The target is the lasso peptide biosynthesis PqqD family chaperone from Actinomycetes.

Target sequence: MMLALPREVVLTETESGAVLLNERDGRFWRLNGSGTVALRLLLEGRTPQEAAERLSGGERFRERALADVRGLVDALRAAGLVVVR

Starting nanobody, numbered sequentially along the chain: EVQLLESGGGEVQPGGSLRLSCAASGFTVSSYDMSWYRQAPGKQREWVSVILDDGTTRYAESVKGRFTISRDNAKNTLYLQMSSLRAEDTAVYYCAKYDFGDNGGAHLYWGQGTLVTVKP

Here is the predicted structure of the unmutated complex.
Amino acid sequence: MMLALPREVVLTETESGAVLLNERDGRFWRLNGSGTVALRLLLEGRTPQEAAERLSGGERFRERALADVRGLVDALRAAGLVVVR
Amino acid sequence: EVQLLESGGGEVQPGGSLRLSCAASGFTVSSYDMSWYRQAPGKQREWVSVILDDGTTRYAESVKGRFTISRDNAKNTLYLQMSSLRAEDTAVYYCAKYDFGDNGGAHLYWGQGTLVTVKP
Repeated sequence: MMLALPREVVLTETESGAVLLNERDGRFWRLNGSGTVALRLLLEGRTPQEAAERLSGGERFRERALADVRGLVDALRAAGLVVVR
Repeated sequence: EVQLLESGGGEVQPGGSLRLSCAASGFTVSSYDMSWYRQAPGKQREWVSVILDDGTTRYAESVKGRFTISRDNAKNTLYLQMSSLRAEDTAVYYCAKYDFGDNGGAHLYWGQGTLVTVKP
């Protein structure tokens, strides 16, 4: 999966995670720490499976973490804050 | 109860300056992400600027370098300093508070707005 930020969207790190802000229209999304880690890995070109493994610490909870990663991507795409290339 | 009251709008000549205020009650301004939006006649509401709870600021490209968002924690008030005003800045300006849900998306609380008119 090749995930990217649209040109007008910036990721700003915070003490508790990060925010995605569309600087054109002000649409705004706050990420917690795990959501921030997942998004950074995907933006670096890692797969959802790799991100899920990092978040779950191994295979035991990987299926749940993968669902959460995919759910996050779907929500951010719907909000116009990320695109898939 | 969250309440936001904007003030400081008025008529100004091109190139002039105004400072807008947003008096907040029911929450502490410095604990939340806060923003200004504006709506010109016949147009959709557009984002102008945001200040995050950690003090980080961002601006729409159309106002960058001319507008400054700030807050005064002692007065629990958000400000927008506007300078080098242009006709296209004519709009009702709204203060907004972000309230984030568990999914990361935001619900916004709005003030009633204050009108800024930049004459000819």

Every structure and effect on binding here is a computational judgement of the interface, not a measurement.

With Leu52Tyr, in CDR2, the nanobody is predicted to grip the target worse. Neither the starting design nor this mutant settles into a reliable pose, so there are no trustworthy contacts to explain why the aromatic ring does less well than leucine. The starting design remains the reference, the best design so far and the one on which the next mutant is built.

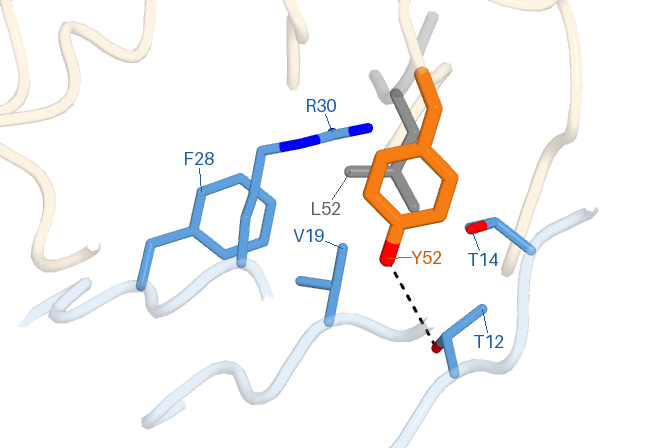
Leu52Tyr, with the old side chain in gray, the new one in orange, and target residues Thr12, Thr14, Val19, Phe28 and Arg30 in blue. The close-ups each come from a single predicted structure, whose polar contacts are dashed; the text follows the consensus of the predictions, so the two can differ.

Tyr98Arg, placed in CDR3 of the reference, shifts predicted binding unfavorably. The substitution exchanges an aromatic ring for a flexible, positively charged side chain, but the docking is uncertain both before and after, and the loss cannot be assigned to any particular interaction. Tyr98 stays.

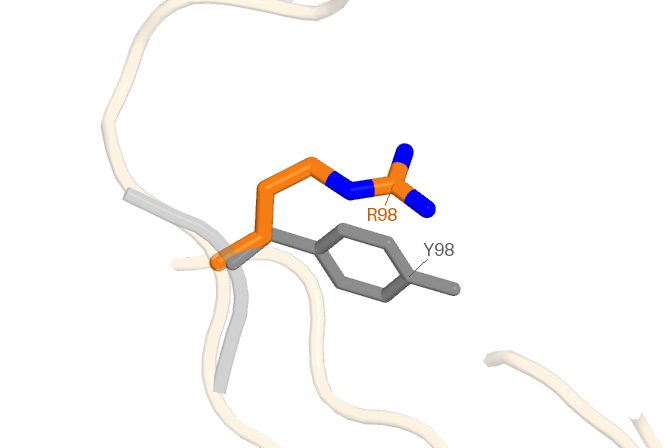
Tyr98Arg, with the old binder laid onto the new pose and no target residue near enough to draw.

With Gly104Trp, also in CDR3, the modelled association seems to deteriorate. Tryptophan adds considerable bulk and removes the backbone freedom of glycine. Either might trouble the loop, though without a dependable placement for either design this is conjecture.

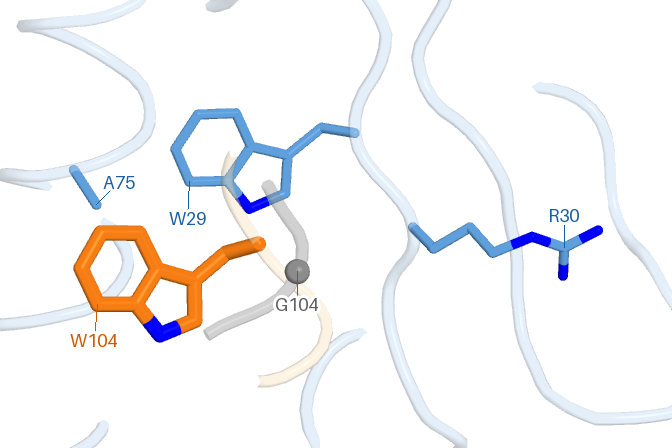
Gly104Trp, shown with Trp29, Arg30 and Ala75 of the target.

With Asp33Trp, in CDR1, the binder is expected to hold the target less well. A small acid gives way to the largest aromatic side chain, and again neither complex is defined well enough to show why that matters. The reference is still the starting design.

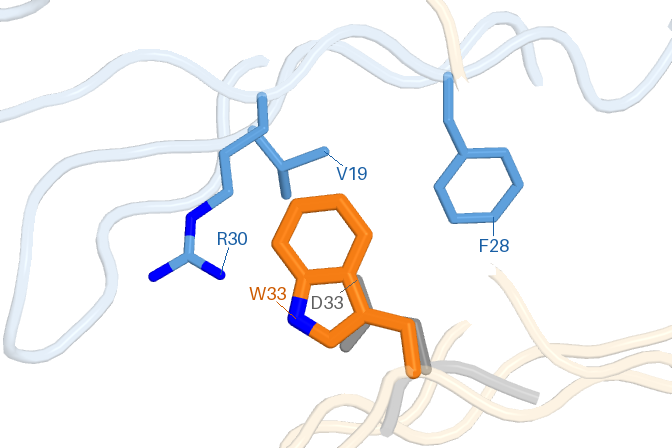
Asp33Trp, alongside target residues Val19, Phe28 and Arg30.

Leu52Met, introduced into the reference, shifts computed binding favorably. Where the leucine design had no convincing pose, this one has, with Met52 lying against Val19 and Phe28, both on strands of the target. Methionine is hydrophobic like leucine but unbranched, and it may adapt to this surface more easily than either leucine or the rigid ring of tyrosine. The mutant becomes the reference.

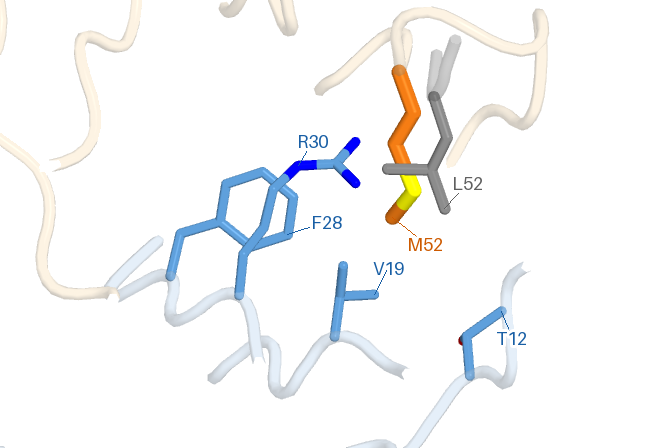
Leu52Met, with the target's Thr12, Val19, Phe28 and Arg30.

With Gly105Phe, in CDR3, the predicted association deteriorates sharply. Gly105 only grazes the target's Phe28 and Trp29, and with phenylalanine in its place the nanobody no longer docks reliably. Those aromatic neighbours might look like good partners for a ring, but the loop apparently depends on the small size or flexibility of glycine.

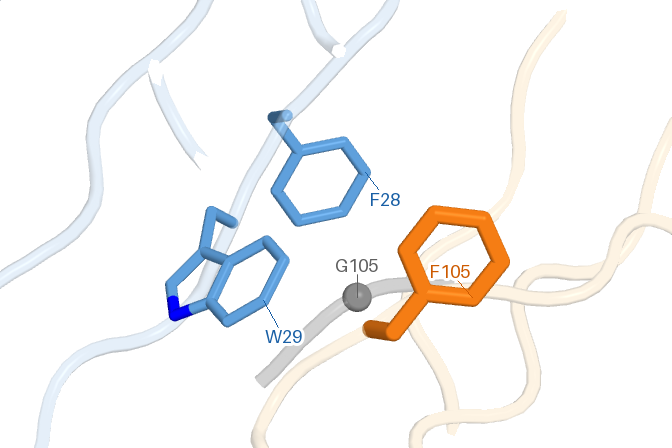
Gly105Phe, shown with target residues Phe28 and Trp29.

With Gly105Pro, the binder is predicted to grip the target far worse. The light touch of glycine on the target's Phe28 and Trp29 again gives way to an uncertain pose. Proline is much smaller than phenylalanine, but it restricts the backbone and has no amide hydrogen, which suggests that loop conformation matters here as well as space. The reference keeps its glycine.

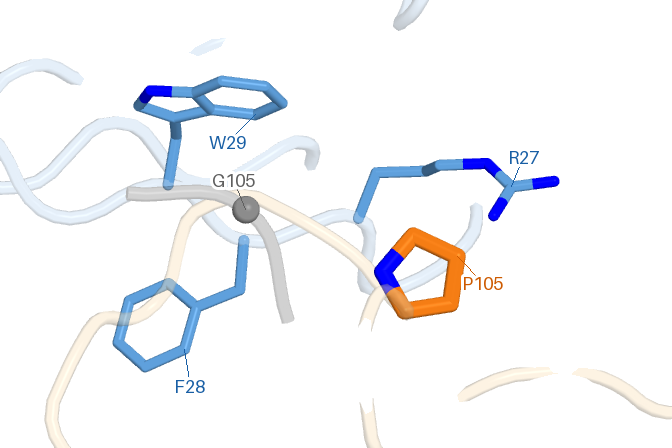
The Gly105Pro mutant laid onto the earlier design's pose, with target residues Arg27, Phe28 and Trp29.

Asp33Phe, placed in the reference, moves modelled binding in a favorable direction. The aspartate rested against the target's Phe28 and formed a salt bridge with its Arg30. Phenylalanine gives up that charge pair and packs against both Val19 and Phe28. Elsewhere in the binder, framework Tyr37 gains a hydrogen bond to the backbone of target Asp25, and Val50 of CDR2 comes into contact with Phe28. Covering the hydrophobic patch is probably worth more than the salt bridge. Tryptophan did not help at this position, although it is larger and was tried before Met52 was present. Phe33 is carried forward with Met52.

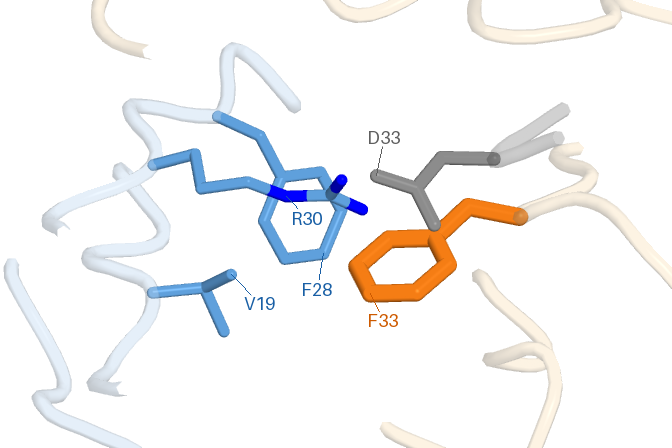
Asp33Phe, with Val19, Phe28 and Arg30 of the target.

With Ala106Met, in CDR3, the computed association seems to weaken. Alanine just brushes the target's Phe28, whereas methionine lies against both Arg27 and Phe28. Meanwhile, Arg58 in the binder's CDR2 loses its contact with target Val10. The longer side chain may gain its local packing at the expense of how the rest of the nanobody sits, and it is not kept.

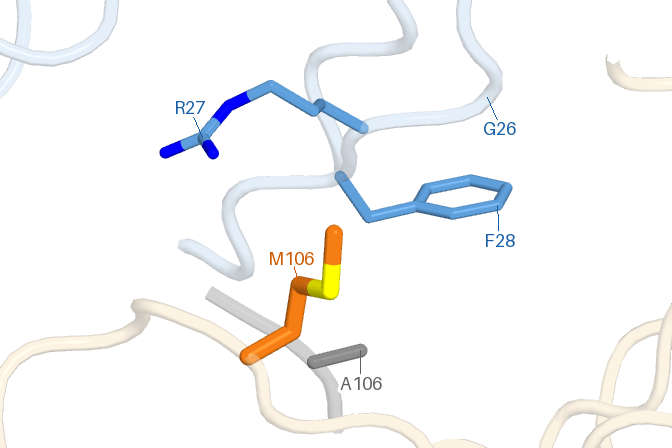
Ala106Met, beside target residues Gly26, Arg27 and Phe28.

With Ala106Asp, the nanobody is predicted to grip the target far better. In place of alanine's glancing contact, aspartate packs against the target's Arg27 and Phe28 and forms a salt bridge with Arg27. Its backbone hydrogen-bonds to Arg27 and to the backbone of Phe28, and its side chain also accepts a hydrogen bond from the Phe28 backbone. The binder's Leu108 now leans on Arg27 too.

Methionine reached the same target residues without benefit, so the gain most likely comes from the polar interactions. A short carboxylate can complement the arginine while satisfying an exposed backbone group on the strand. The reference now carries Asp33Phe/Leu52Met/Ala106Asp.

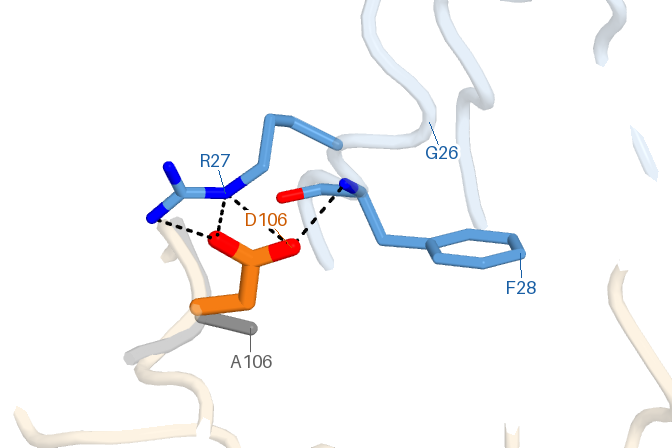
Ala106Asp, beside target residues Gly26, Arg27 and Phe28.

Phe33His, made in this reference, shifts predicted binding unfavorably. Phenylalanine spans the target's Val19 and Phe28, but histidine retains only Phe28, and the binder's framework Trp47 also comes away from target Leu21. The smaller, more polar ring appears to be a poorer cover for the hydrophobic patch, and Phe33 is retained.

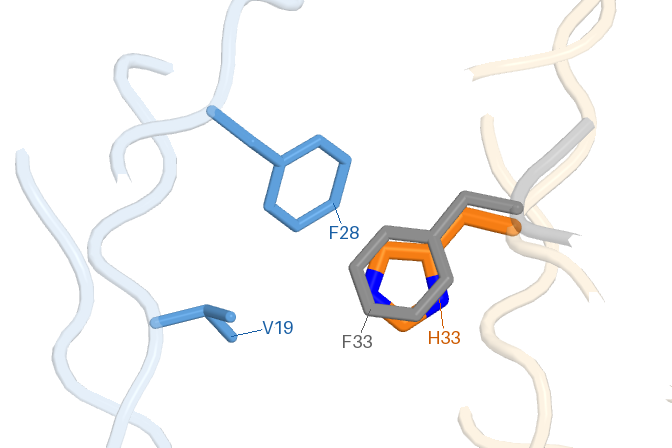
Phe33His, shown with the target's Val19 and Phe28.

With Gly105Phe, now tried alongside Phe33 and Asp106, the modelled association seems to deteriorate. This time the pose survives, and the ring packs against target Trp29, where glycine only skimmed Phe28 and Trp29. The binder's Met52 also recovers a contact with target Val19 that is absent from the current reference. However, Asp106 loses its main-chain hydrogen bond to the backbone of target Phe28. Accommodating the ring plausibly pulls the neighbouring residue out of alignment with the strand.

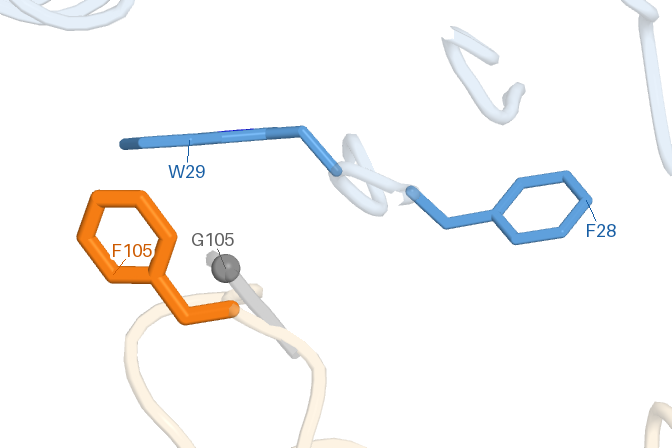
Gly105Phe in the design carrying Phe33 and Asp106, with target residues Phe28 and Trp29.

With Gly105Tyr, the binder's expected grip on the target is worse. Tyrosine packs against the target's Phe28, Trp29 and Ala79, much more than glycine manages, so the contacts alone do not account for the result. Taken with phenylalanine and proline, it suggests that glycine is valuable for the backbone shape it permits. Gly105 stays.

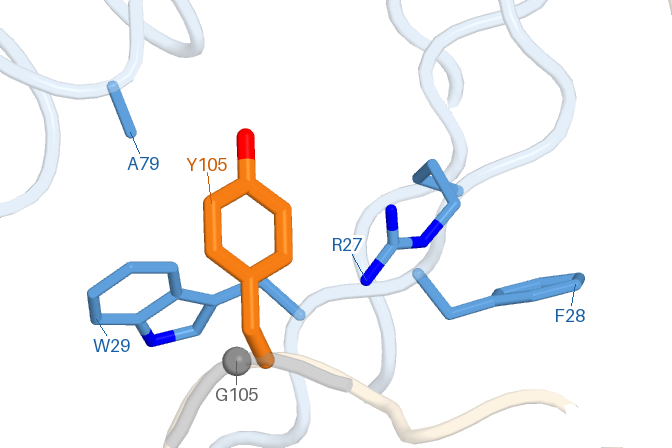
Gly105Tyr, with Arg27, Phe28, Trp29 and Ala79 of the target.

Asn103Gly, placed in CDR3 of the reference, leaves computed binding about where it was. The asparagine has no persistent contact with the target, while the glycine backbone forms a hydrogen bond to target Trp29. The binder's Met52 picks up target Val19, but its Asp106 loses the backbone pairing with target Phe28. These changes may roughly cancel, and the substitution is not carried forward.

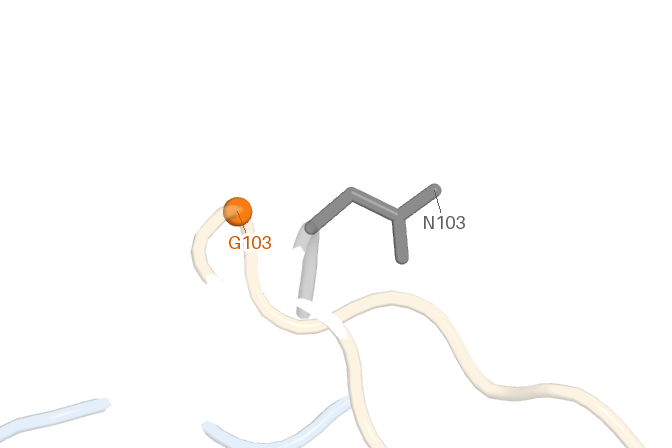
Asn103Gly, with no target residue close enough to be drawn.

With Gly101Pro, also in CDR3, the predicted association seems to hold. Neither glycine nor proline engages the target consistently, and although the binder's Trp47 loses contact with target Leu21, there is no clear overall cost. This part of the loop appears to accept a constrained backbone without profiting from it, so the reference is unchanged.

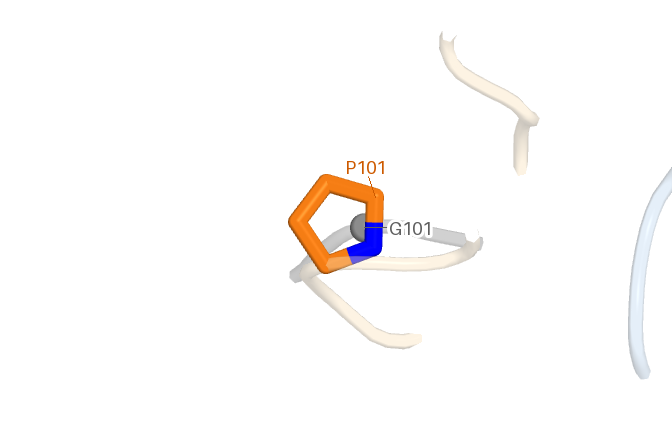
Gly101Pro, with no target residue near enough to appear.

With Phe33Trp, the nanobody is predicted to grip the target far worse. Phenylalanine sat against the target's Val19 and Phe28, whereas the tryptophan mutant cannot be placed with any assurance. The indole is probably too large or the wrong shape for the site, a reading that also fits the poorer showing of tryptophan in the starting design. Phe33 stays.

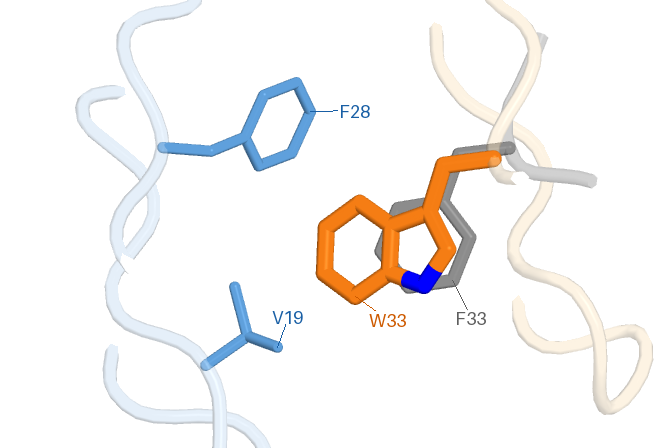
Phe33Trp, shown with target residues Val19 and Phe28.

The best design overall is Asp33Phe/Leu52Met/Ala106Asp. It is predicted to bind far better than the starting nanobody, although confidence in its modelled interface is only moderate.

Final sequence: EVQLLESGGGEVQPGGSLRLSCAASGFTVSSYFMSWYRQAPGKQREWVSVIMDDGTTRYAESVKGRFTISRDNAKNTLYLQMSSLRAEDTAVYYCAKYDFGDNGGDHLYWGQGTLVTVKP

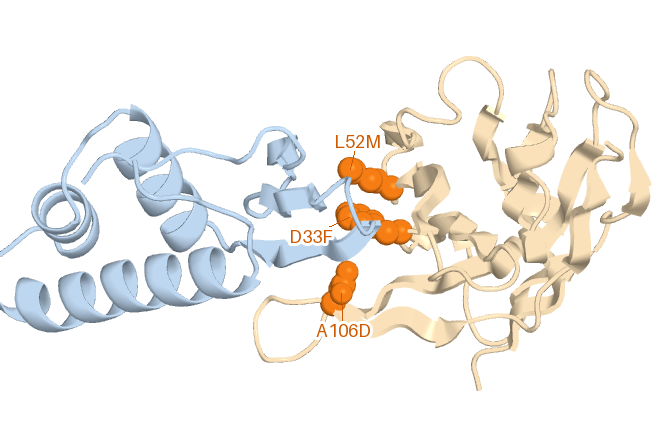
The whole final complex, with the target in pale blue, the binder in pale orange and the side chains that differ from the start as orange spheres.

The predictions favor a binder that covers the target's hydrophobic patch at Val19 and Phe28 while making polar contacts along the stretch from Asp25 to Arg30. Target Phe28 is the hub, contacted by the binder's Phe33, Val50, Met52, Tyr98, Phe100 and Asp106. Among the residues tried, position 33 does best with the medium-sized nonpolar ring of phenylalanine, and position 52 with flexible, hydrophobic methionine. The largest predicted gain comes from a short acid at 106, which pairs with target Arg27 and hydrogen-bonds to the backbone of Phe28.

Around this core, the binder's Tyr37 and Tyr98 hydrogen-bond to the target backbone in the Asp25 and Gly26 region, and its Gly104 pairs with the backbone of target Arg30. The binder's Trp47 and Arg58 lie against target Leu21, with Arg58 also forming a salt bridge to target Glu23. Tyr37, Trp47 and Arg58 are never substituted here, so their value is inferred from the pose alone.

The predictions also favor keeping Tyr98 and the glycines at 104 and 105. They disfavor tryptophan or histidine at 33, tyrosine at 52, methionine at 106, and an aromatic ring or proline at 105. Along this part of CDR3, extra packing does not by itself improve modelled binding, and a matching charge and well-aligned backbone hydrogen bonds appear to count for more.